# Designing a minibinder against an Arcobacter GATA-type domain protein

The target surface covered by this binder includes a helix with exposed nonpolar side chains, a strand whose backbone is open to hydrogen bonding, and a region rich in acidic residues. It belongs to the GATA-type domain-containing protein from Arcobacter sp. CECT 8985. The binder has 69 residues and meets it with three helices and a long loop. All structures and binding effects here are computed estimates that only experiments could confirm.

Target sequence: MCGKEAEERDPKPFYIVKWDVKLICEKDKSIEDFEIIKTLDKSLNFDTEILKIDGKYYRKCSLDFKLNYLSVEECKKPQELEELNFKDEICCPHCGYEQSDSWEASDSGDEECQSCGSTYFYERSVEVSYSMKITKRNNKIKEL

Starting binder: RRRRRFLRSLSAEELIRDIFRAIARLRGEDVEANGEYPPELIFDDLSPAHLRHILIKIMEYAEEVARQQ

Every replacement is made in the binder, and each mutant is built on and compared with the running best, initially the starting design.

## Mutant 1: H53Y

Problem: Is the H53Y mutant predicted to be worse at binding the target than the running best?

Solution: Yes, it is predicted to be far worse, and it is discarded. H53, in binder helix 3, hydrogen-bonds to target R59 and E73. With tyrosine, the binder cannot be placed reliably, so a poor fit of the larger ring is only a possibility.

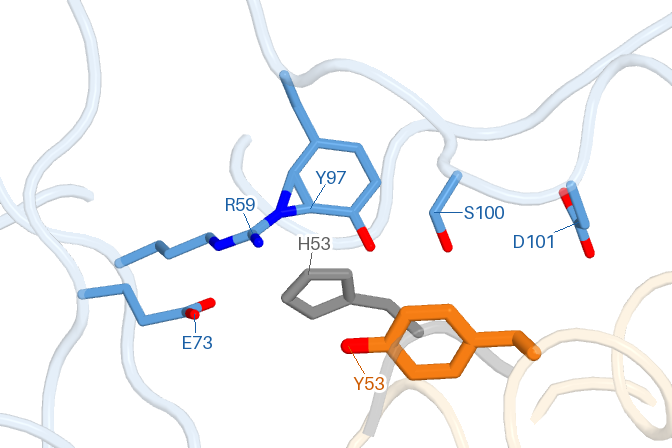
H53Y is laid onto the earlier pose, with the old side chain gray, the new one orange, and target residues including R59 and E73 blue. The close-ups each come from a single predicted structure, whose polar contacts are dashed; the description keeps to bonds found in a majority of the models.

## Mutant 2: L7N

Problem: In your opinion, does L7N push the predicted affinity up or down?

Solution: Down, so leucine stays. L7, in binder helix 1, hydrogen-bonds through its backbone to target E104. The mutant has no dependable bound arrangement. Asparagine offers the same backbone groups, so this contact does not explain the decline.

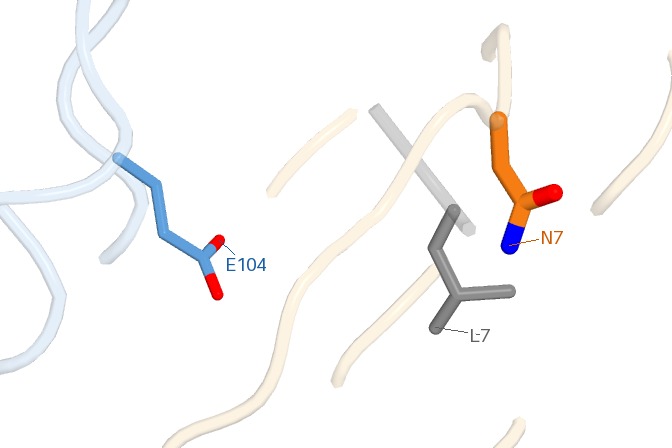
L7N is shown beside target E104.

## Mutant 3: H50R

Problem: What would you expect if H50R were applied to the binder?

Solution: Expect stronger binding, probably; this becomes the running best. In binder helix 3, H50 rests against target R59 and C61. Arginine still touches R59 and adds a hydrogen bond to the target's K60 backbone and a salt bridge with its E73. These bonds plausibly outweigh the repulsion from the nearby positive charge of R59.

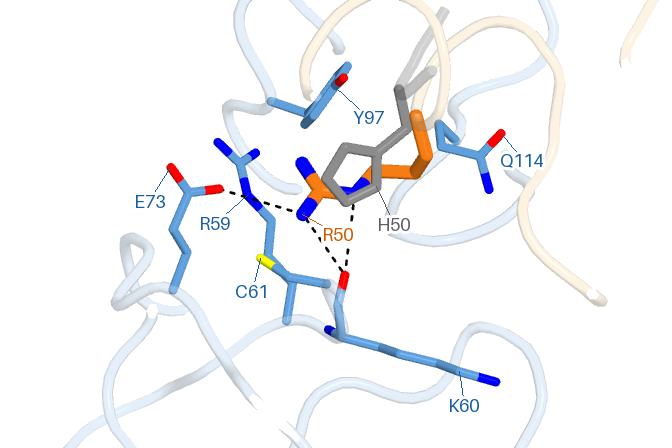
H50R is shown with target R59, K60, C61 and E73.

## Mutant 4: R4K, R27H, I58E

Problem: Do R4K, R27H and I58E reduce the binder's predicted hold on the target?

Solution: Yes, the predicted hold is greatly reduced, and none is kept. Binder R4 has no steady target partner, R27 in helix 2 hydrogen-bonds to the backbone of target C25 and E26, and I58 in helix 3 covers target V21 and C25. No reliable complex emerges. A shorter side chain at 27 or a charge facing the nonpolar patch could hurt, but their effects are not separated.

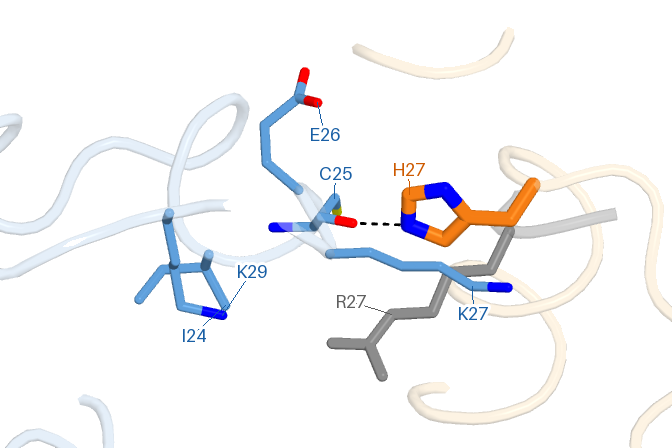
R27H is shown with target I24, C25, E26 and K27.

## Mutant 5: H53Y

Problem: With binder R50 in place, is the H53Y mutant predicted to bind worse than the running best?

Solution: Yes, the prediction is worse, and histidine stays. Both side chains touch and hydrogen-bond to target E73. Tyrosine also reaches target Y97 and Q114, while binder D45 and L46 gain contact with target F46. These added contacts leave the decline unexplained.

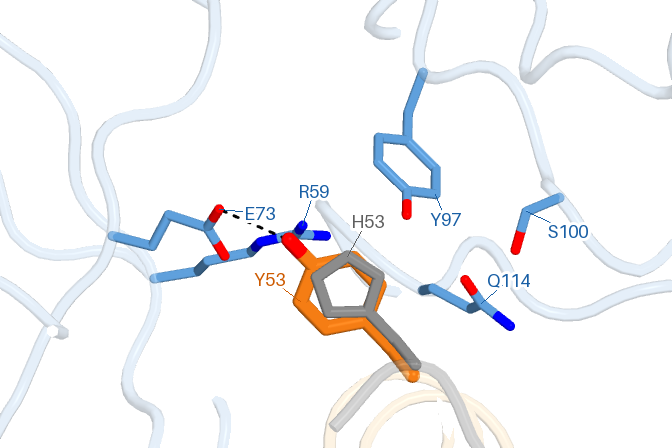
H53Y is shown among target E73, Y97 and Q114.

## Mutant 6: F43H

Problem: Would you say F43H moves the computed affinity up or down?

Solution: Up, and H43 is carried forward. F43, in the binder's loop, lies against target S62. Histidine preserves that contact and adds a hydrogen bond to the serine, while binder L41 gains contact with target D64. A polar ring probably suits this small polar partner better than a nonpolar one.

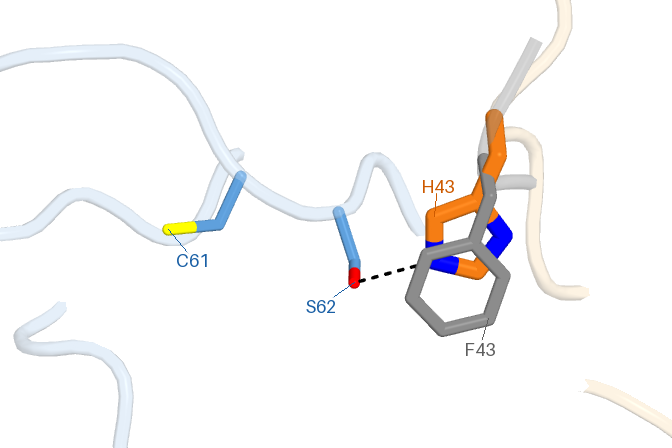
F43H is shown beside target C61 and S62.

## Mutant 7: R4D

Problem: What would you expect of a binder carrying R4D?

Solution: Expect roughly unchanged binding; the running best keeps R4. This helix 1 arginine currently leans on target W103, whereas aspartate sits near the like charge of target D101. Binder R27 also gains contact with target C25. Tolerance of a charge reversal suggests that position 4 contributes little.

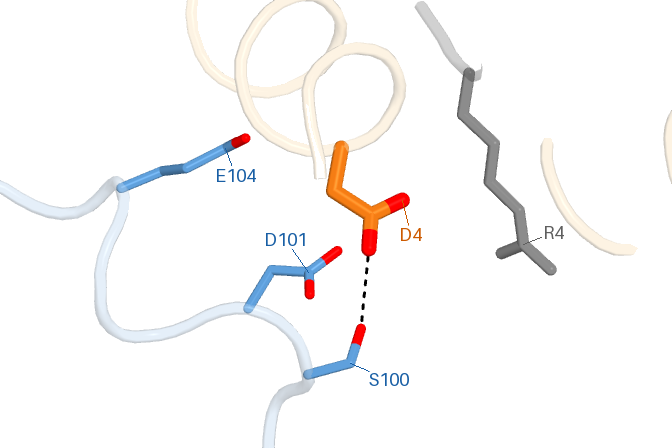
R4D is shown near target D101 and E104, with the old binder laid onto the new pose.

## Mutant 8: E40S

Problem: Does E40S loosen the binder's modelled hold on the target?

Solution: Yes, the modelled hold weakens, and the mutant is set aside. Binder loop residue E40 lies along target D64, F65 and K66 and shares a backbone hydrogen bond with F65. Serine retains only the D64 contact. Binder L41 also leaves D64, and binder I42 loses its backbone bond to target L63 and its contact with F65. With these neighbors, serine seems to unsettle the loop's pairing with the target.

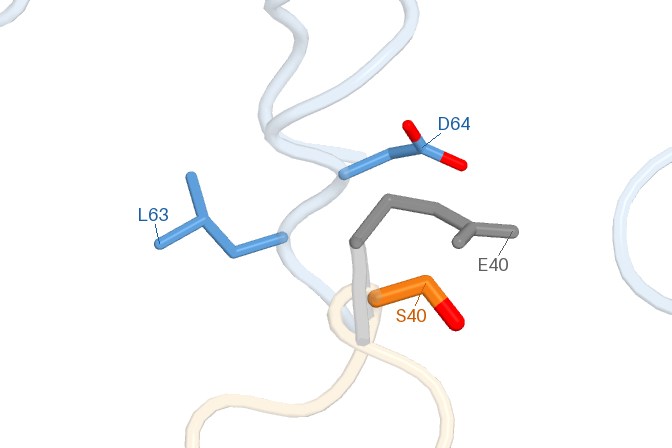
E40S is shown by target L63 and D64, with the old binder laid onto the new pose.

## Mutant 9: I23E, D45A, Y61L

Problem: Is the mutant with I23E, D45A and Y61L expected to bind worse than the running best?

Solution: Yes, it is expected to be much worse, and it is dropped. Binder I23 in helix 2 touches target C25, binder Y61 in helix 3 covers target V21, K22 and C25, and binder D45 only grazes target D47 and K60. The mutant's placement is uncertain. Adding charge and removing an aromatic ring may spoil the nonpolar cover around C25, though no single replacement can be blamed.

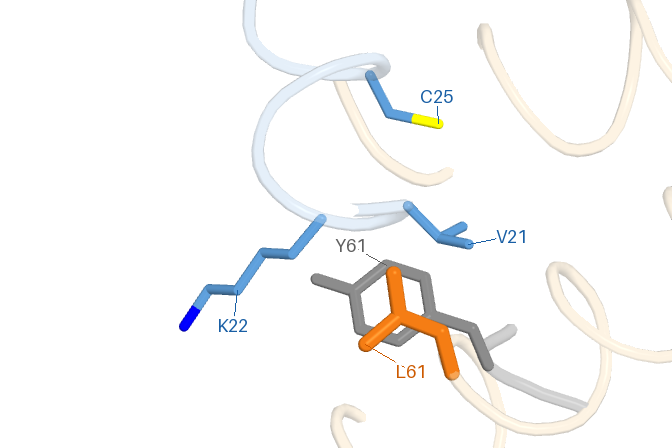
Y61L is shown with target V21, K22 and C25.

## Mutant 10: E40P

Problem: Which way do you think E40P pushes the predicted affinity?

Solution: Down, by a lot, so E40 remains. Its contacts with target D64, F65 and K66 give way to a glancing touch on target L63, and binder I42 loses its backbone bond to L63. Proline restricts the backbone and has no amide hydrogen, either of which could explain the lost hydrogen bond to F65.

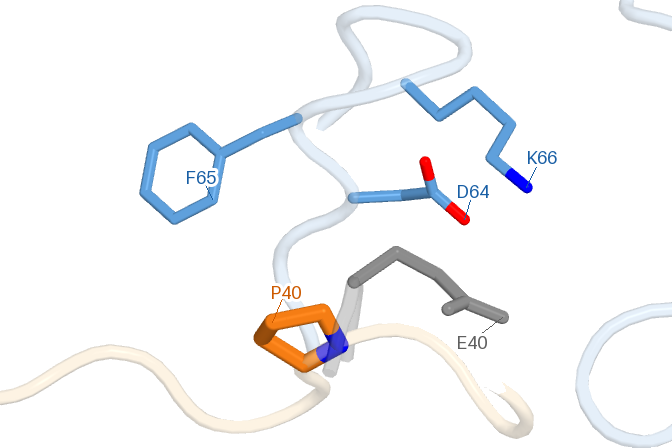
E40P is shown with target D64, F65 and K66.

## Mutant 11: L26I, R52K, Y61E

Problem: What would you expect if L26I, R52K and Y61E were applied together?

Solution: Expect much weaker binding, most likely; the running best stands. Binder L26 and Y61 both meet the target helix at C25, while binder R52 forms a salt bridge with target D101. The mutant finds no trustworthy placement. Glutamate against a largely nonpolar patch is the most drastic chemical change, but the two conservative replacements may also matter.

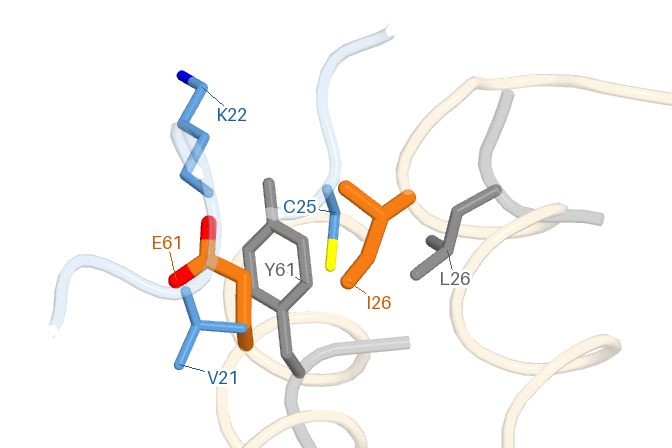
Y61E and L26I are shown with target V21, K22 and C25.

## Mutant 12: I42S, H43F

Problem: Do I42S and H43F reduce how well the binder is predicted to hold on?

Solution: Yes, the predicted hold falls sharply, and neither is retained. At binder position 42, serine keeps the backbone bond to target L63 and the contact with target F65, but lacks isoleucine's packing against L63. Restoring phenylalanine at 43 removes the hydrogen bond to target S62. Elsewhere, binder R8 loses its salt bridge with target D101. Undoing the helpful F43H probably contributes, while the share due to I42S is unknown.

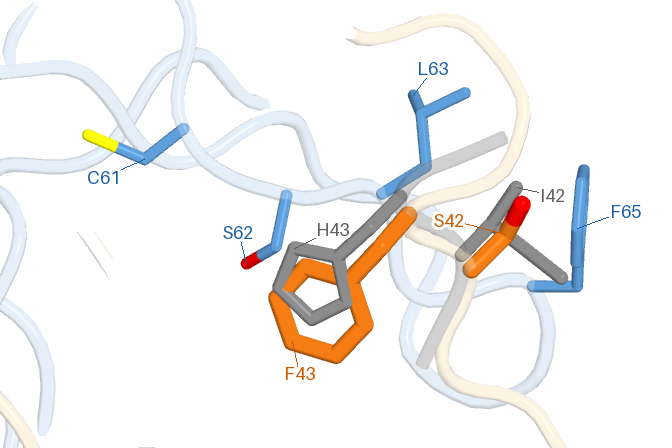
I42S and H43F are shown with target S62, L63 and F65.

## Mutant 13: H53Y

Problem: With binder R50 and H43 present, is the H53Y mutant computed to bind worse than the running best?

Solution: Yes, computed binding is worse, and H53 stays. Histidine here hydrogen-bonds to target E73 and Y97, whereas tyrosine bonds only to E73. Binder E40 also loses its backbone bond to target F65, and binder H43 no longer rests on target S62. The larger ring may shift the binder enough to disturb its loop.

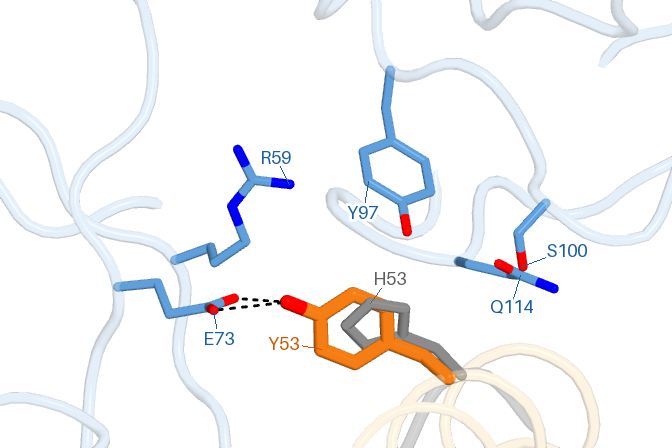
H53Y is shown with target R59, E73, Y97 and Q114.

## Mutant 14: I23M, L46F, R50K

Problem: In your view, do I23M, L46F and R50K send the modelled affinity up or down?

Solution: Steeply down, and all are discarded. Binder I23 touches target C25, binder L46 touches target K60, and binder R50 links the K60 backbone with target E73. The mutant yields no credible complex. Lysine may fail to span both of arginine's partners, or the other side chains may fit poorly; this combination cannot distinguish the causes.

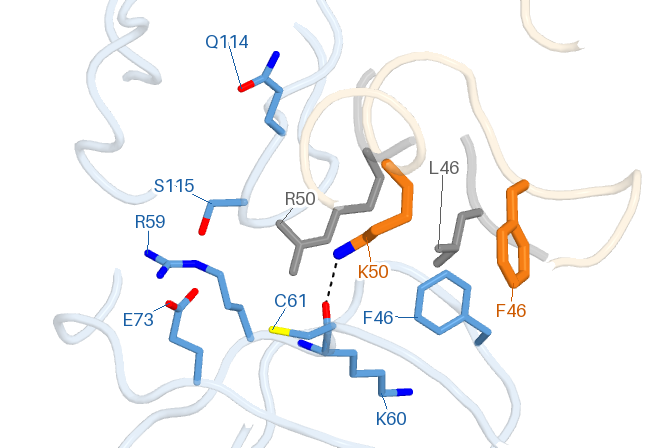
R50K and L46F are shown with target F46, R59, K60 and E73.

## Mutant 15: D45G, I54L

Problem: What would you expect from applying D45G and I54L?

Solution: Probably expect tighter binding; both enter the running best. Binder D45 only brushes the target, and glycine makes no steady contact. In helix 3, I54 currently touches target C61, while leucine reaches both C61 and target W19. Binder I58 also gains contact with W19. Better nonpolar packing is a plausible cause, although glycine's flexibility could help too.

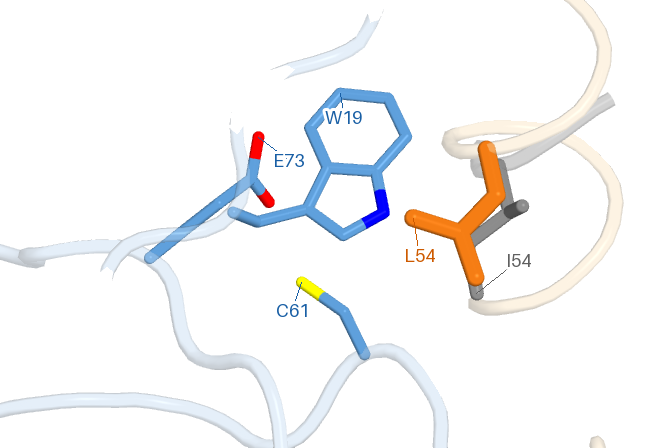
I54L is shown with target W19, C61 and E73.

## Mutant 16: H53Y

Problem: Now that the binder has G45 and L54, does H53Y reduce its predicted hold?

Solution: Yes, the predicted hold is far weaker, so histidine is retained. Tyrosine keeps the hydrogen bond to target E73 and gains contact with target C61, but loses the bond to target Y97. Binder R27 and I42 lose their bonds to the backbone of target I24 and L63, respectively. A new salt bridge between binder E40 and target K66 apparently cannot compensate.

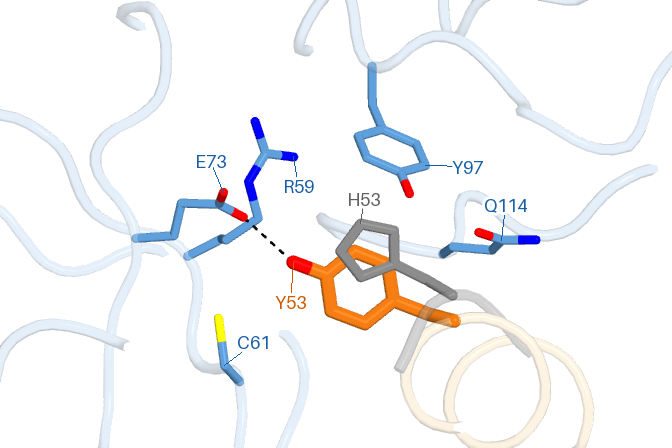
H53Y is shown with target C61, E73, Y97 and Q114.

## Mutant 17: E40S, L41T, I42S

Problem: Is the mutant with E40S, L41T and I42S predicted to bind worse than the running best?

Solution: No, it is predicted to bind better, and all are kept. Binder S40 and S42 preserve the backbone bonds to target F65 and L63, despite giving up packing against target D64 and L63. Where binder L41 merely touches D64, threonine hydrogen-bonds to it. Elsewhere, binder R52 loses a salt bridge with target E111.

E40S fares worse alone, and I42S far worse alongside H43F, so context matters. Threonine favors extended backbones and may steady this stretch through its new bond, but no mutant isolates it.

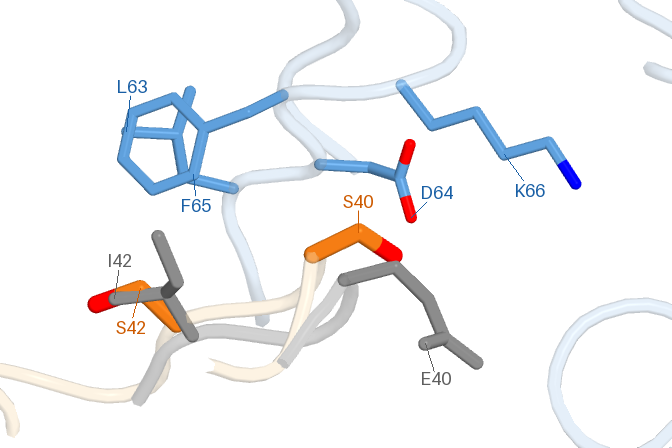
E40S and I42S are shown with target L63, D64, F65 and K66.

## The resulting design

Mutant 17 is the overall best, predicted to bind far better than the start. It carries E40S, L41T, I42S, F43H, D45G, H50R and I54L.

Final binder: RRRRRFLRSLSAEELIRDIFRAIARLRGEDVEANGEYPPSTSHDGLSPARLRHLLIKIMEYAEEVARQQ

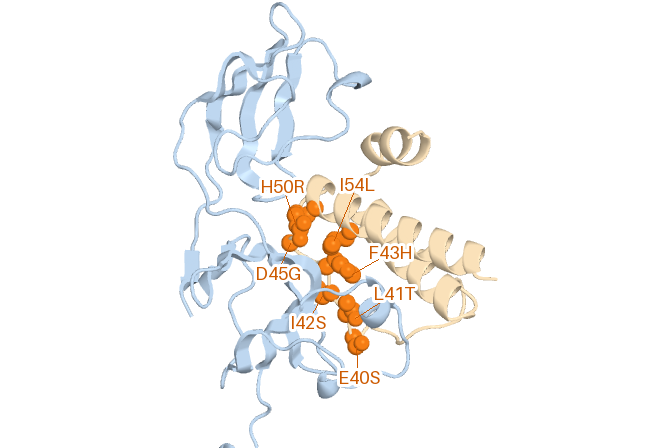
The final complex shows the target in pale blue, the binder in pale orange, and side chains that differ from the start as orange spheres.

## What this target wants from a binder

The predictions favor nonpolar cover over target W19, V21, C25 and C61, supplied by binder I23, L26, L54, I58 and aromatic Y61. Glutamate at 23, 58 or 61 appears only in combinations that fare far worse, so it seems best avoided.

Along target S62 to K66, they favor a binder loop that keeps its backbone hydrogen bonds at 40 and 42. Small hydroxyl side chains at 40 to 42 work as a set, while proline or a lone serine at 40 is disfavored. Histidine is preferred to phenylalanine at 43, although its hydrogen bond to target S62 is absent from the final model.

Around target E73, the predictions favor binder arginine at 50 and histidine at 53. Tyrosine at 53 loses in every background tried, even when it adds contacts. Long, positive side chains also anchor the modelled interface elsewhere, with binder R8 pairing with target D101 and E111, and binder R27 bonding to the target backbone from I24 to E26.